Interviewer: A loop tryptophan stands out among the arginines and lysines of this site on our target, a putative bacterial endonuclease. The binder is an 89-residue miniprotein.

Target sequence: MEHSTKPVLQQWWVYMLKCADSTFYTGVTTDLDRRLAEHNGDRAGKGARYTRARRPVELVWHEAGHDRSSALKREYQLKQLSRNEKRLLCIKG

Starting binder: QEISPAEFDNYDDDDTEDATALANENGEIKYFAALYEDGSLFVYTVNDTPLSKTEDVEAMDYRGDKIIVYYENGKVAVVSADSPEFVPQ

Predicted starting complex, target first:
């Protein structure tokens, strides 16, 4: 019998934030609520330097159904989108 | 040398503070990086094979074809798509 205390199906999200300067930040996480709070400074010493300088940030898009690798590959694709393409993506979801 | 595959396997996805992909100029993803809540940062292959590790990391940012690593002591290092090494700045 397999020994594991971890969930067999660890859910990863890819997400996009709209920053106060109207730029976008993309990332991946296992917990959207925690990560958003970190980006907005609700957990001391956490978050990213990009978003720390551009608070408050708003979660404007996310995508479930990923494992770690697929989330990271998808995140890279999203980083390559133009600002207009990111804006259009957020309308669809 | 600084890599411990067993150590990397002991990290739970739930302990991940941040993660990102690093691609070369041609858009080919070369590495993944994961920063954990304890300040450990691993660089690893797309097949989850760890290549390098550093510690006492406060944050990382992805900028162009590089990962910028910010240490708790204020120092900075860079990882590029050419090599998984942490290059001090």
């Amino acid at each position: 019998m397999e020994h594991s205390t971890k969930p067999v199906l660890q859910q990863w999200w890819v997400y996009m934030l709209k920053c106060a300067d109207s730029t976008f930040y993309t990332g991946v996480t296992t917990d959207l609520d925690r990560r958003l709070a970190e980006h907005n400074g609700d957990r001391a010493g956490k978050g990213a330097r990009y978003t720390r300088a551009r608070r408050p940030v708003e979660l404007v898009w996310h995508e479930a159904g990923h494992d770690r690798s697929s989330a990271l590959k998808r995140e890279y694709q999203l980083k390559q989108l133009s600002r207009n393409e990111k804006r259009l993506l957020c309308i669809k979801g | 040398q600084e890599i411990s595959p067993a150590e990397f396997d002991n990290y739970d996805d739930d302990d991940t503070e941040d993660a990102t992909a690093l691609a070369n100029e041609n858009g080919e993803i070369k590495y993944f990086a994961a920063l954990y809540e304890d300040g450990s940062l691993f660089v690893y292959t797309v097949n989850d094979t760890p290549l390098s590790k550093t510690e006492d990391v406060e944050a990382m940012d992805y900028r162009g074809d590089k990962i910028i690593v910010y240490y708790e002591n204020g120092k900075v290092a860079v990882v590029s798509a050419d090599s998984p090494e942490f290059v001090p700045q």

How is each swap judged?

Designer: Against the reference, meaning the best design so far. All structures and outcomes here are computed, so the verdicts reflect predicted interface scores and not measured affinities.

Interviewer: What does E58D do?

Designer: It is expected to help, and becomes the reference. In the binder's fifth strand, Glu58 forms a salt bridge with target Arg52, while the shorter Asp58 pairs with both Arg49 and Arg52. That arrangement seems to outweigh a lost hydrogen bond from binder Glu17 to the backbone of target Gly47.

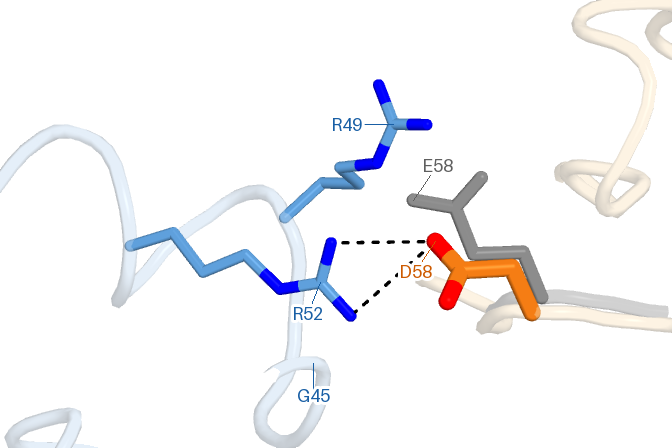
E58D is shown with target Gly45, Arg49 and Arg52, the old side chain in gray, the new in orange and target residues in blue. The close-ups each come from a single predicted structure, whose polar contacts are dashed; the text goes by what most predictions agree on, which may be fewer bonds.

Interviewer: And E17L, in the first strand?

Designer: It is predicted to be harmless but no real gain, so the reference stays. Leu17 trades a salt bridge with target Lys46 for packing against it, and makes a backbone hydrogen bond to target Arg35. Binder Glu72 now pairs with that lysine, and binder Asp58 bonds backbone to backbone with target Gly47, which may compensate.

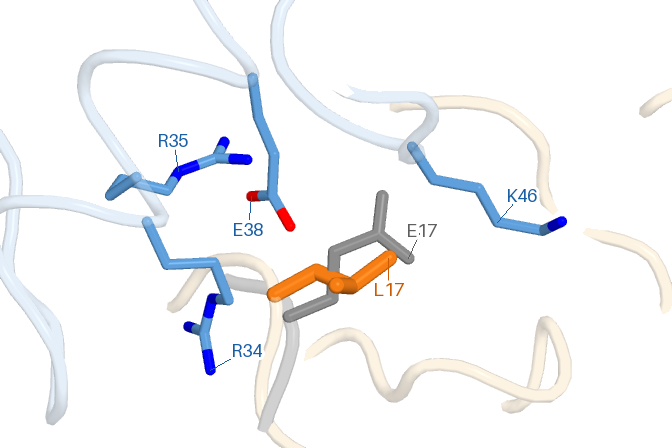
E17L is shown with target Arg34, Arg35, Glu38 and Lys46.

Interviewer: What about A21W, along the same strand?

Designer: It is far inferior by the score. Binder Ala21 rests against target Leu72, and with tryptophan there the complex has no reliable predicted arrangement. The bulky ring probably cannot fit against the target helix.

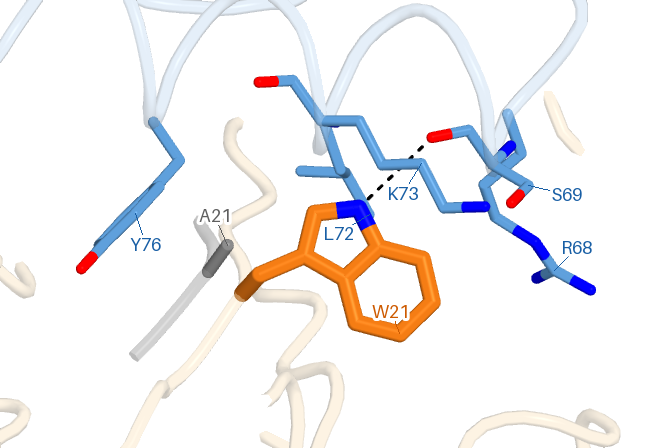
A21W is shown with target Arg68, Ser69, Leu72, Lys73 and Tyr76.

Interviewer: How does D18N+Y70F fare?

Designer: The modelled interaction gets much weaker, and the binder's placement becomes uncertain. In the reference, binder Asp18 forms a salt bridge with target Arg35, and binder Tyr70, in the sixth strand, lies against target Arg49. Losing the charge is a plausible cause, but this step cannot separate it from losing the tyrosine hydroxyl.

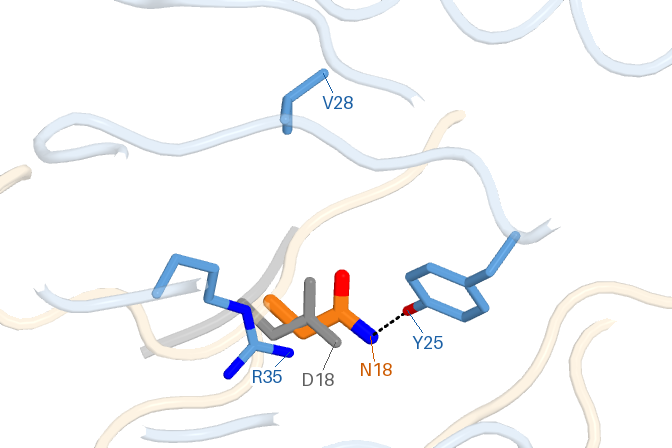
D18N is shown with target Tyr25, Val28 and Arg35.

Interviewer: And D18Q+A19M?

Designer: That pair is expected to hurt badly, again leaving no trustworthy pose. Glutamine removes the charge facing target Arg35. Methionine adds bulk where binder Ala19 just grazes target Val28, Leu72 and Glu75. Either could unseat the first strand.

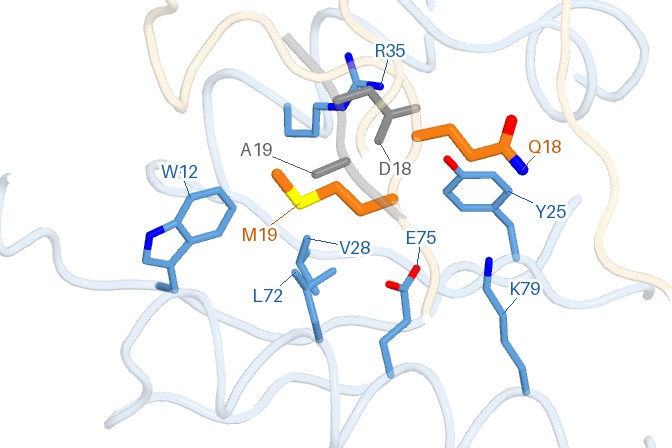
D18Q+A19M is shown with target residues including Val28, Arg35, Leu72 and Glu75.

Interviewer: What happens with D13A+T16E, in the loop before that strand?

Designer: It is predicted to be harmful. Ala13 touches target Trp12 and Arg68, but lacks the aspartate's hydrogen bond to the former and salt bridge to the latter. Binder Thr16 leans on Trp12, whereas Glu16 pairs with Arg68 and sits near the like charge of target Glu75. The pose shifts: binder Asp14 gains contacts with target Thr30 and Arg34, while binder Asp58 and Tyr70 lose target Arg52 and Arg49 respectively. Neither swap can be blamed alone.

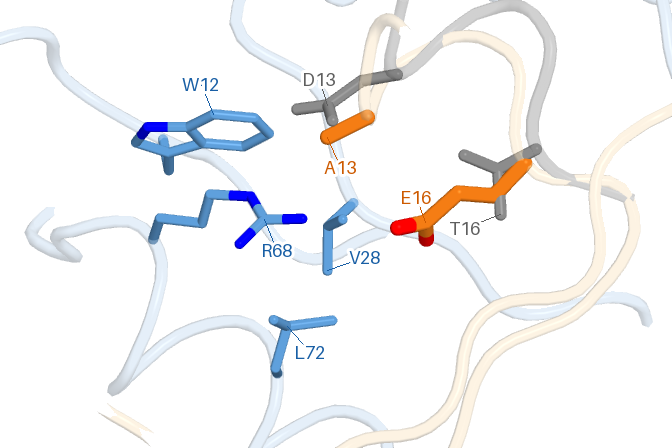
D13A+T16E is shown with target Trp12, Val28, Arg68 and Leu72, the old binder laid onto the new pose.

Interviewer: What does F32R do in the second strand?

Designer: The modelled interaction gets far weaker, with no dependable placement. Binder Phe32 nestles against target Ser69, Leu72 and Lys73. Arginine presumably sacrifices that packing while bringing positive charge to an already positive helix.

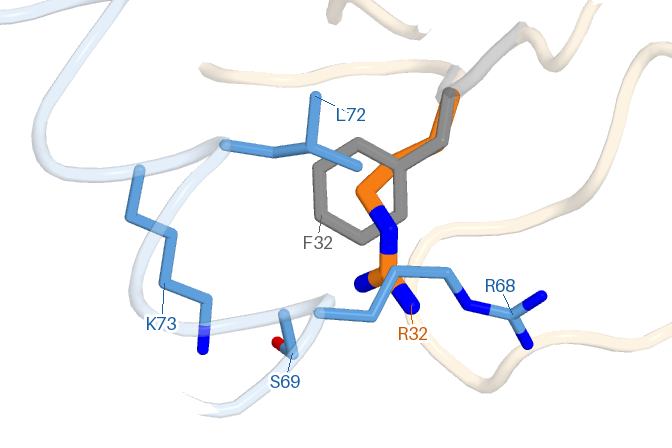
F32R is shown with target Arg68, Ser69, Leu72 and Lys73, the variant laid onto the earlier design's pose.

Interviewer: And D14M?

Designer: It is predicted to be very harmful. Binder Asp14 only brushes target Gln10 and Thr30, and methionine finds no lasting partner. Yet neighbouring Asp13 loses its hold on target Trp12 and Arg68, even as binder Asp15 gains a salt bridge with target Arg34. Asp14 may matter by shaping the loop.

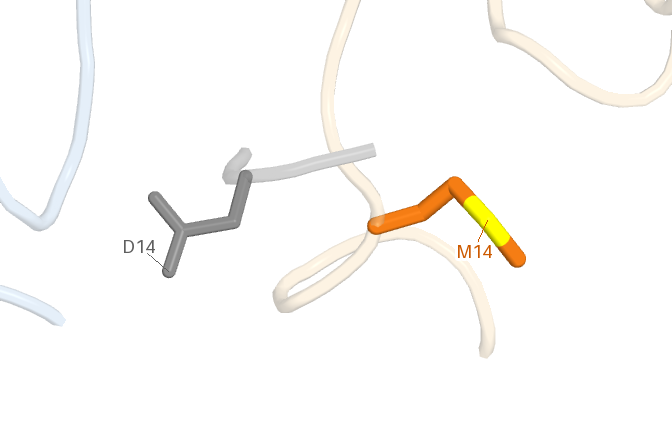
D14M is shown with the old binder laid onto the new pose and no target residue close enough to draw.

Interviewer: How about F8I+I29V?

Designer: It is inferior by the score. Phe8, in the binder's first helix, lightly touches target Arg68, and isoleucine loses that touch. In a binder loop, Ile29 spans target Lys73 and Tyr76, while the smaller valine reaches only Tyr76. Reduced packing at either place could explain it.

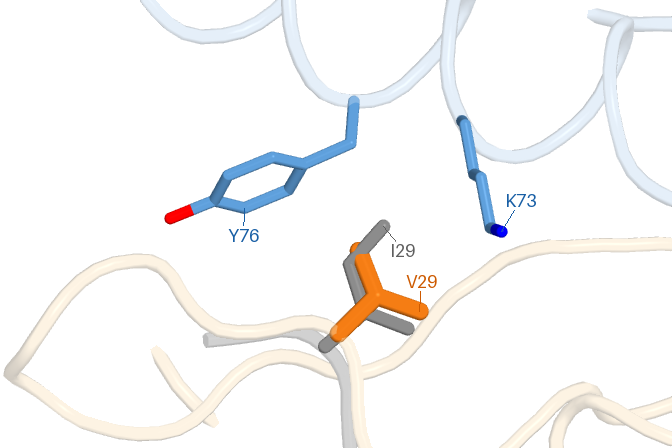
I29V is shown with target Lys73 and Tyr76.

Interviewer: What comes of D18E?

Designer: The score is about level, so the reference stands. Glu18 keeps the salt bridge to target Arg35, exchanging packing on it for a hydrogen bond to target Tyr25. This suggests that negative charge is useful here, although both amide variants carry a second swap.

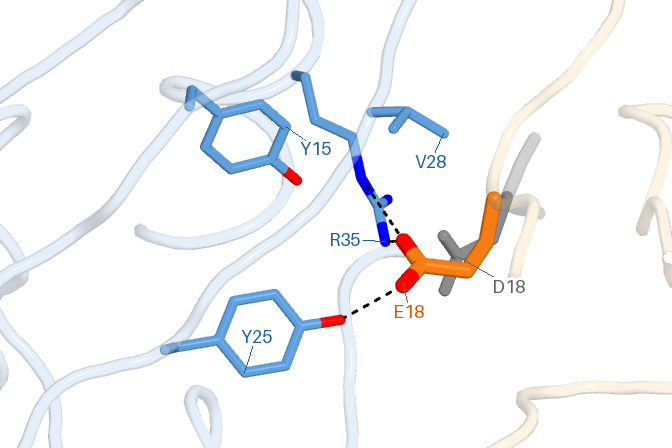
D18E is shown with target Tyr15, Tyr25, Val28 and Arg35.

Interviewer: And Y44E, in the third strand?

Designer: It is predicted to be harmless, without enough benefit to keep. Binder Tyr44 packs against and hydrogen bonds to target Arg68, and glutamate substitutes a salt bridge. Meanwhile binder Asp13 loses its bridge to that arginine, and binder Asp58 its bridge to target Arg49, so gains and losses may cancel.

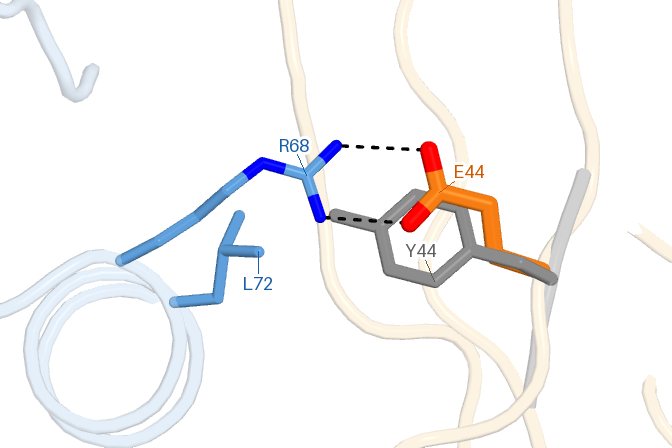
Y44E is shown with target Arg68 and Leu72.

Interviewer: What about A59D?

Designer: The modelled interaction gets stronger, and this swap joins E58D in the reference. Binder Ala59 only skims target Gly47, Arg49 and Arg52. Asp59 settles against target Ala48 and Arg49 and hydrogen bonds to the Arg49 backbone. A short carboxylate seems well suited to this positive patch, even though binder Glu17 now lies near the like charge of target Glu38.

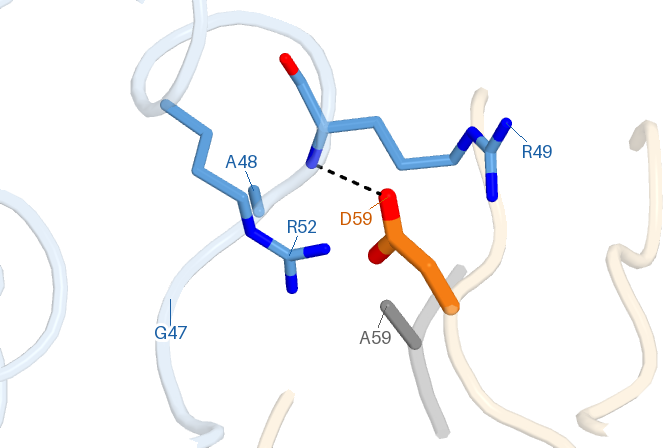
A59D is shown with target Gly47, Ala48, Arg49 and Arg52.

Interviewer: How does T16E+Y44E compare?

Designer: It is expected to hurt. Both glutamates pair with target Arg68. Glu16 still touches target Trp12 but lacks the threonine's backbone hydrogen bond to target Arg34, and binder Phe32 slips off target Lys73. Since Y44E alone is neutral on the earlier reference, suspicion falls on Glu16, or on crowding acids around one arginine.

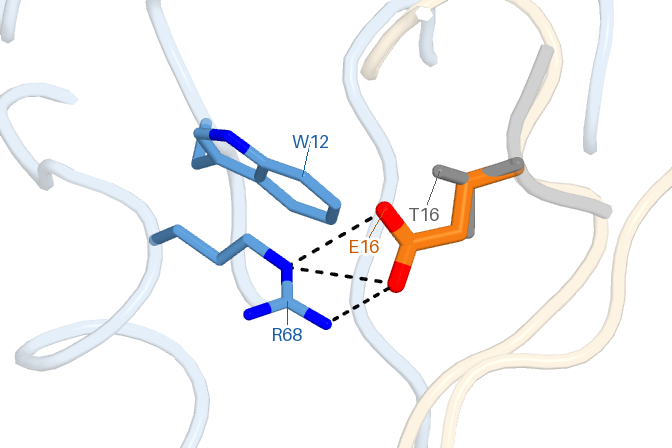
T16E is shown with target Trp12 and Arg68.

Interviewer: And F32Y?

Designer: The modelled interaction is about unchanged, and the reference keeps phenylalanine. Tyrosine stays against target Leu72 and hydrogen bonds to target Ser69, but gives up packing on Ser69 and Lys73. Set beside the arginine result, this suggests the position favors an aromatic ring.

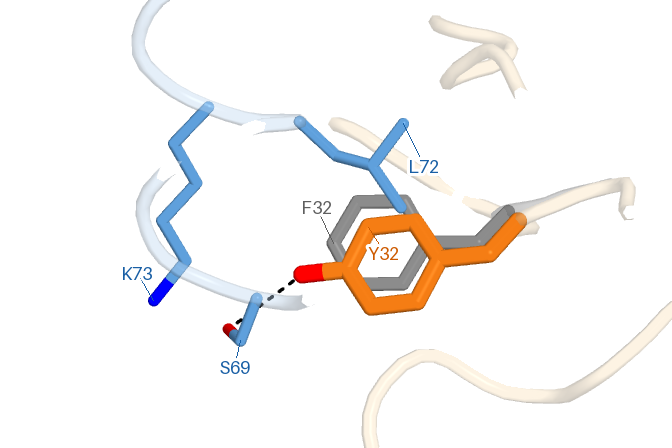
F32Y is shown with target Ser69, Leu72 and Lys73.

Interviewer: What does Y36D+Y62Q do?

Designer: The modelled interaction gets weaker. In the second strand, Asp36 loses the tyrosine's faint contact with target Arg68. In the fifth, Tyr62 lies against target Lys79, whereas glutamine hardly reaches Lys79 or Tyr76. Binder Ala19 gains packing on target Trp12, but binder Phe32 loses target Lys73. Removing either ring could be responsible.

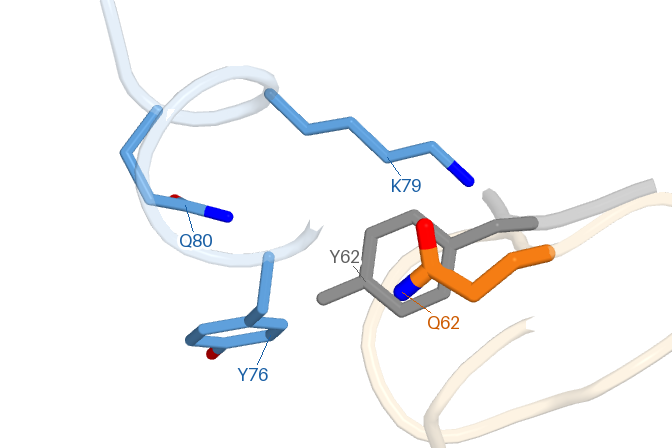
Y62Q is shown with target Tyr76, Lys79 and Gln80.

Interviewer: What about E17L+E72K?

Designer: It is superior by the score, and both swaps enter the reference. Leu17 keeps the backbone hydrogen bond to target Arg35, replaces the salt bridge to target Lys46 with packing, and removes a negative charge near target Glu38. Binder loop position 72 has no stable target contact before or after. Elsewhere, binder Glu37 gains a salt bridge with target Arg43, while binder Asp18 loses its bridge to Arg35 and nears target Glu75. These mixed changes do not clearly explain the gain. E17L alone is neutral on an earlier reference, so neither swap gets sole credit.

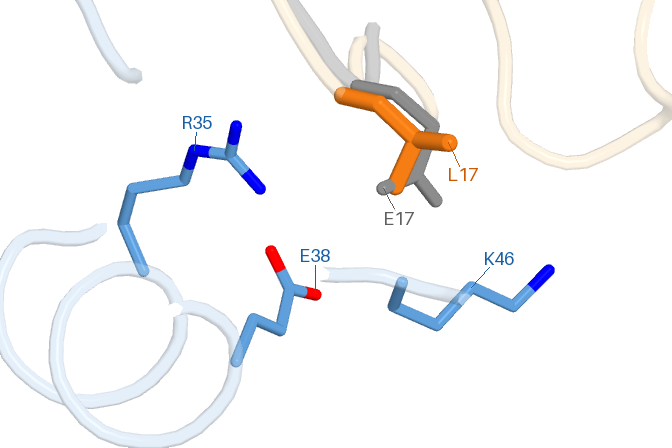
E17L is shown with target Arg35, Glu38 and Lys46.

Interviewer: And A19G+D61E?

Designer: This step is predicted to be helpful, and both swaps are kept. Gly19 gives up alanine's packing on target Leu72 for glancing contacts with Val28, Leu72 and Glu75, and binder Ala21 now meets target Tyr76. In the fifth strand, Glu61 just reaches target Arg49 and Tyr50, where aspartate has no consistent partner. Glycine may let the first strand settle closer, or the longer acid may help.

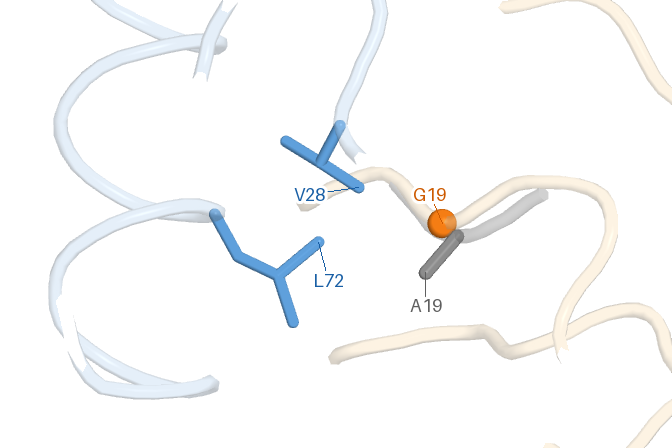
A19G is shown with target Val28 and Leu72.

Interviewer: Which design is best overall?

Designer: The one carrying E17L+A19G+E58D+A59D+D61E+E72K. It is far superior to the start by the score, and its interface is predicted with confidence.

Final binder: QEISPAEFDNYDDDDTLDGTALANENGEIKYFAALYEDGSLFVYTVNDTPLSKTEDVDDMEYRGDKIIVYYKNGKVAVVSADSPEFVPQ

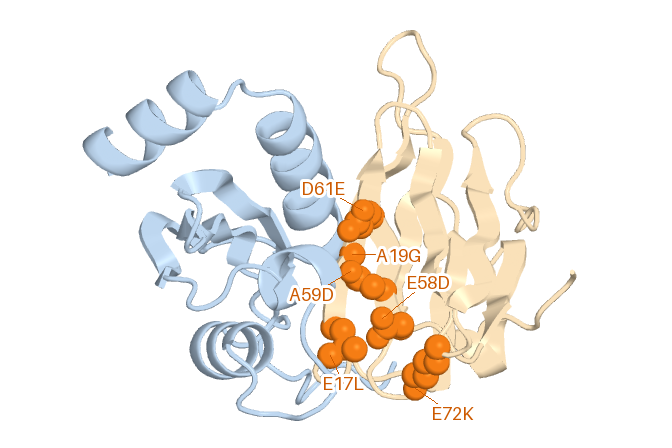
The whole final complex is shown with the target pale blue, the binder pale orange and side chains that differ from the start as orange spheres.

Interviewer: So what does this target want from a binder?

Designer: The predictions favor short acids at binder positions 58 and 59, facing the patch around target Arg49 and Arg52. They also favor keeping the binder loop of Asp13, Asp14 and Thr16, which engages target Trp12, Arg34 and Arg68. Binder Tyr44 and Asp48 contact Arg68 too.

In the binder's first strand, they favor small residues at 19 and 21 and probably an acid at 18. Leucine at 17 is tolerated alone and favored alongside Lys72. Along the target helix from Ser69 to Lys79, they favor an aromatic ring at binder position 32 and, less certainly, Ile29 and Tyr62.

They argue against bulk at 21, arginine at 32 and methionine at 14, and, from paired swaps only, against glutamate at 16 or an amide at 18. Although the site is positive, extra negative charge is not automatically expected to help: it appears to need the right reach, with the surrounding packing intact.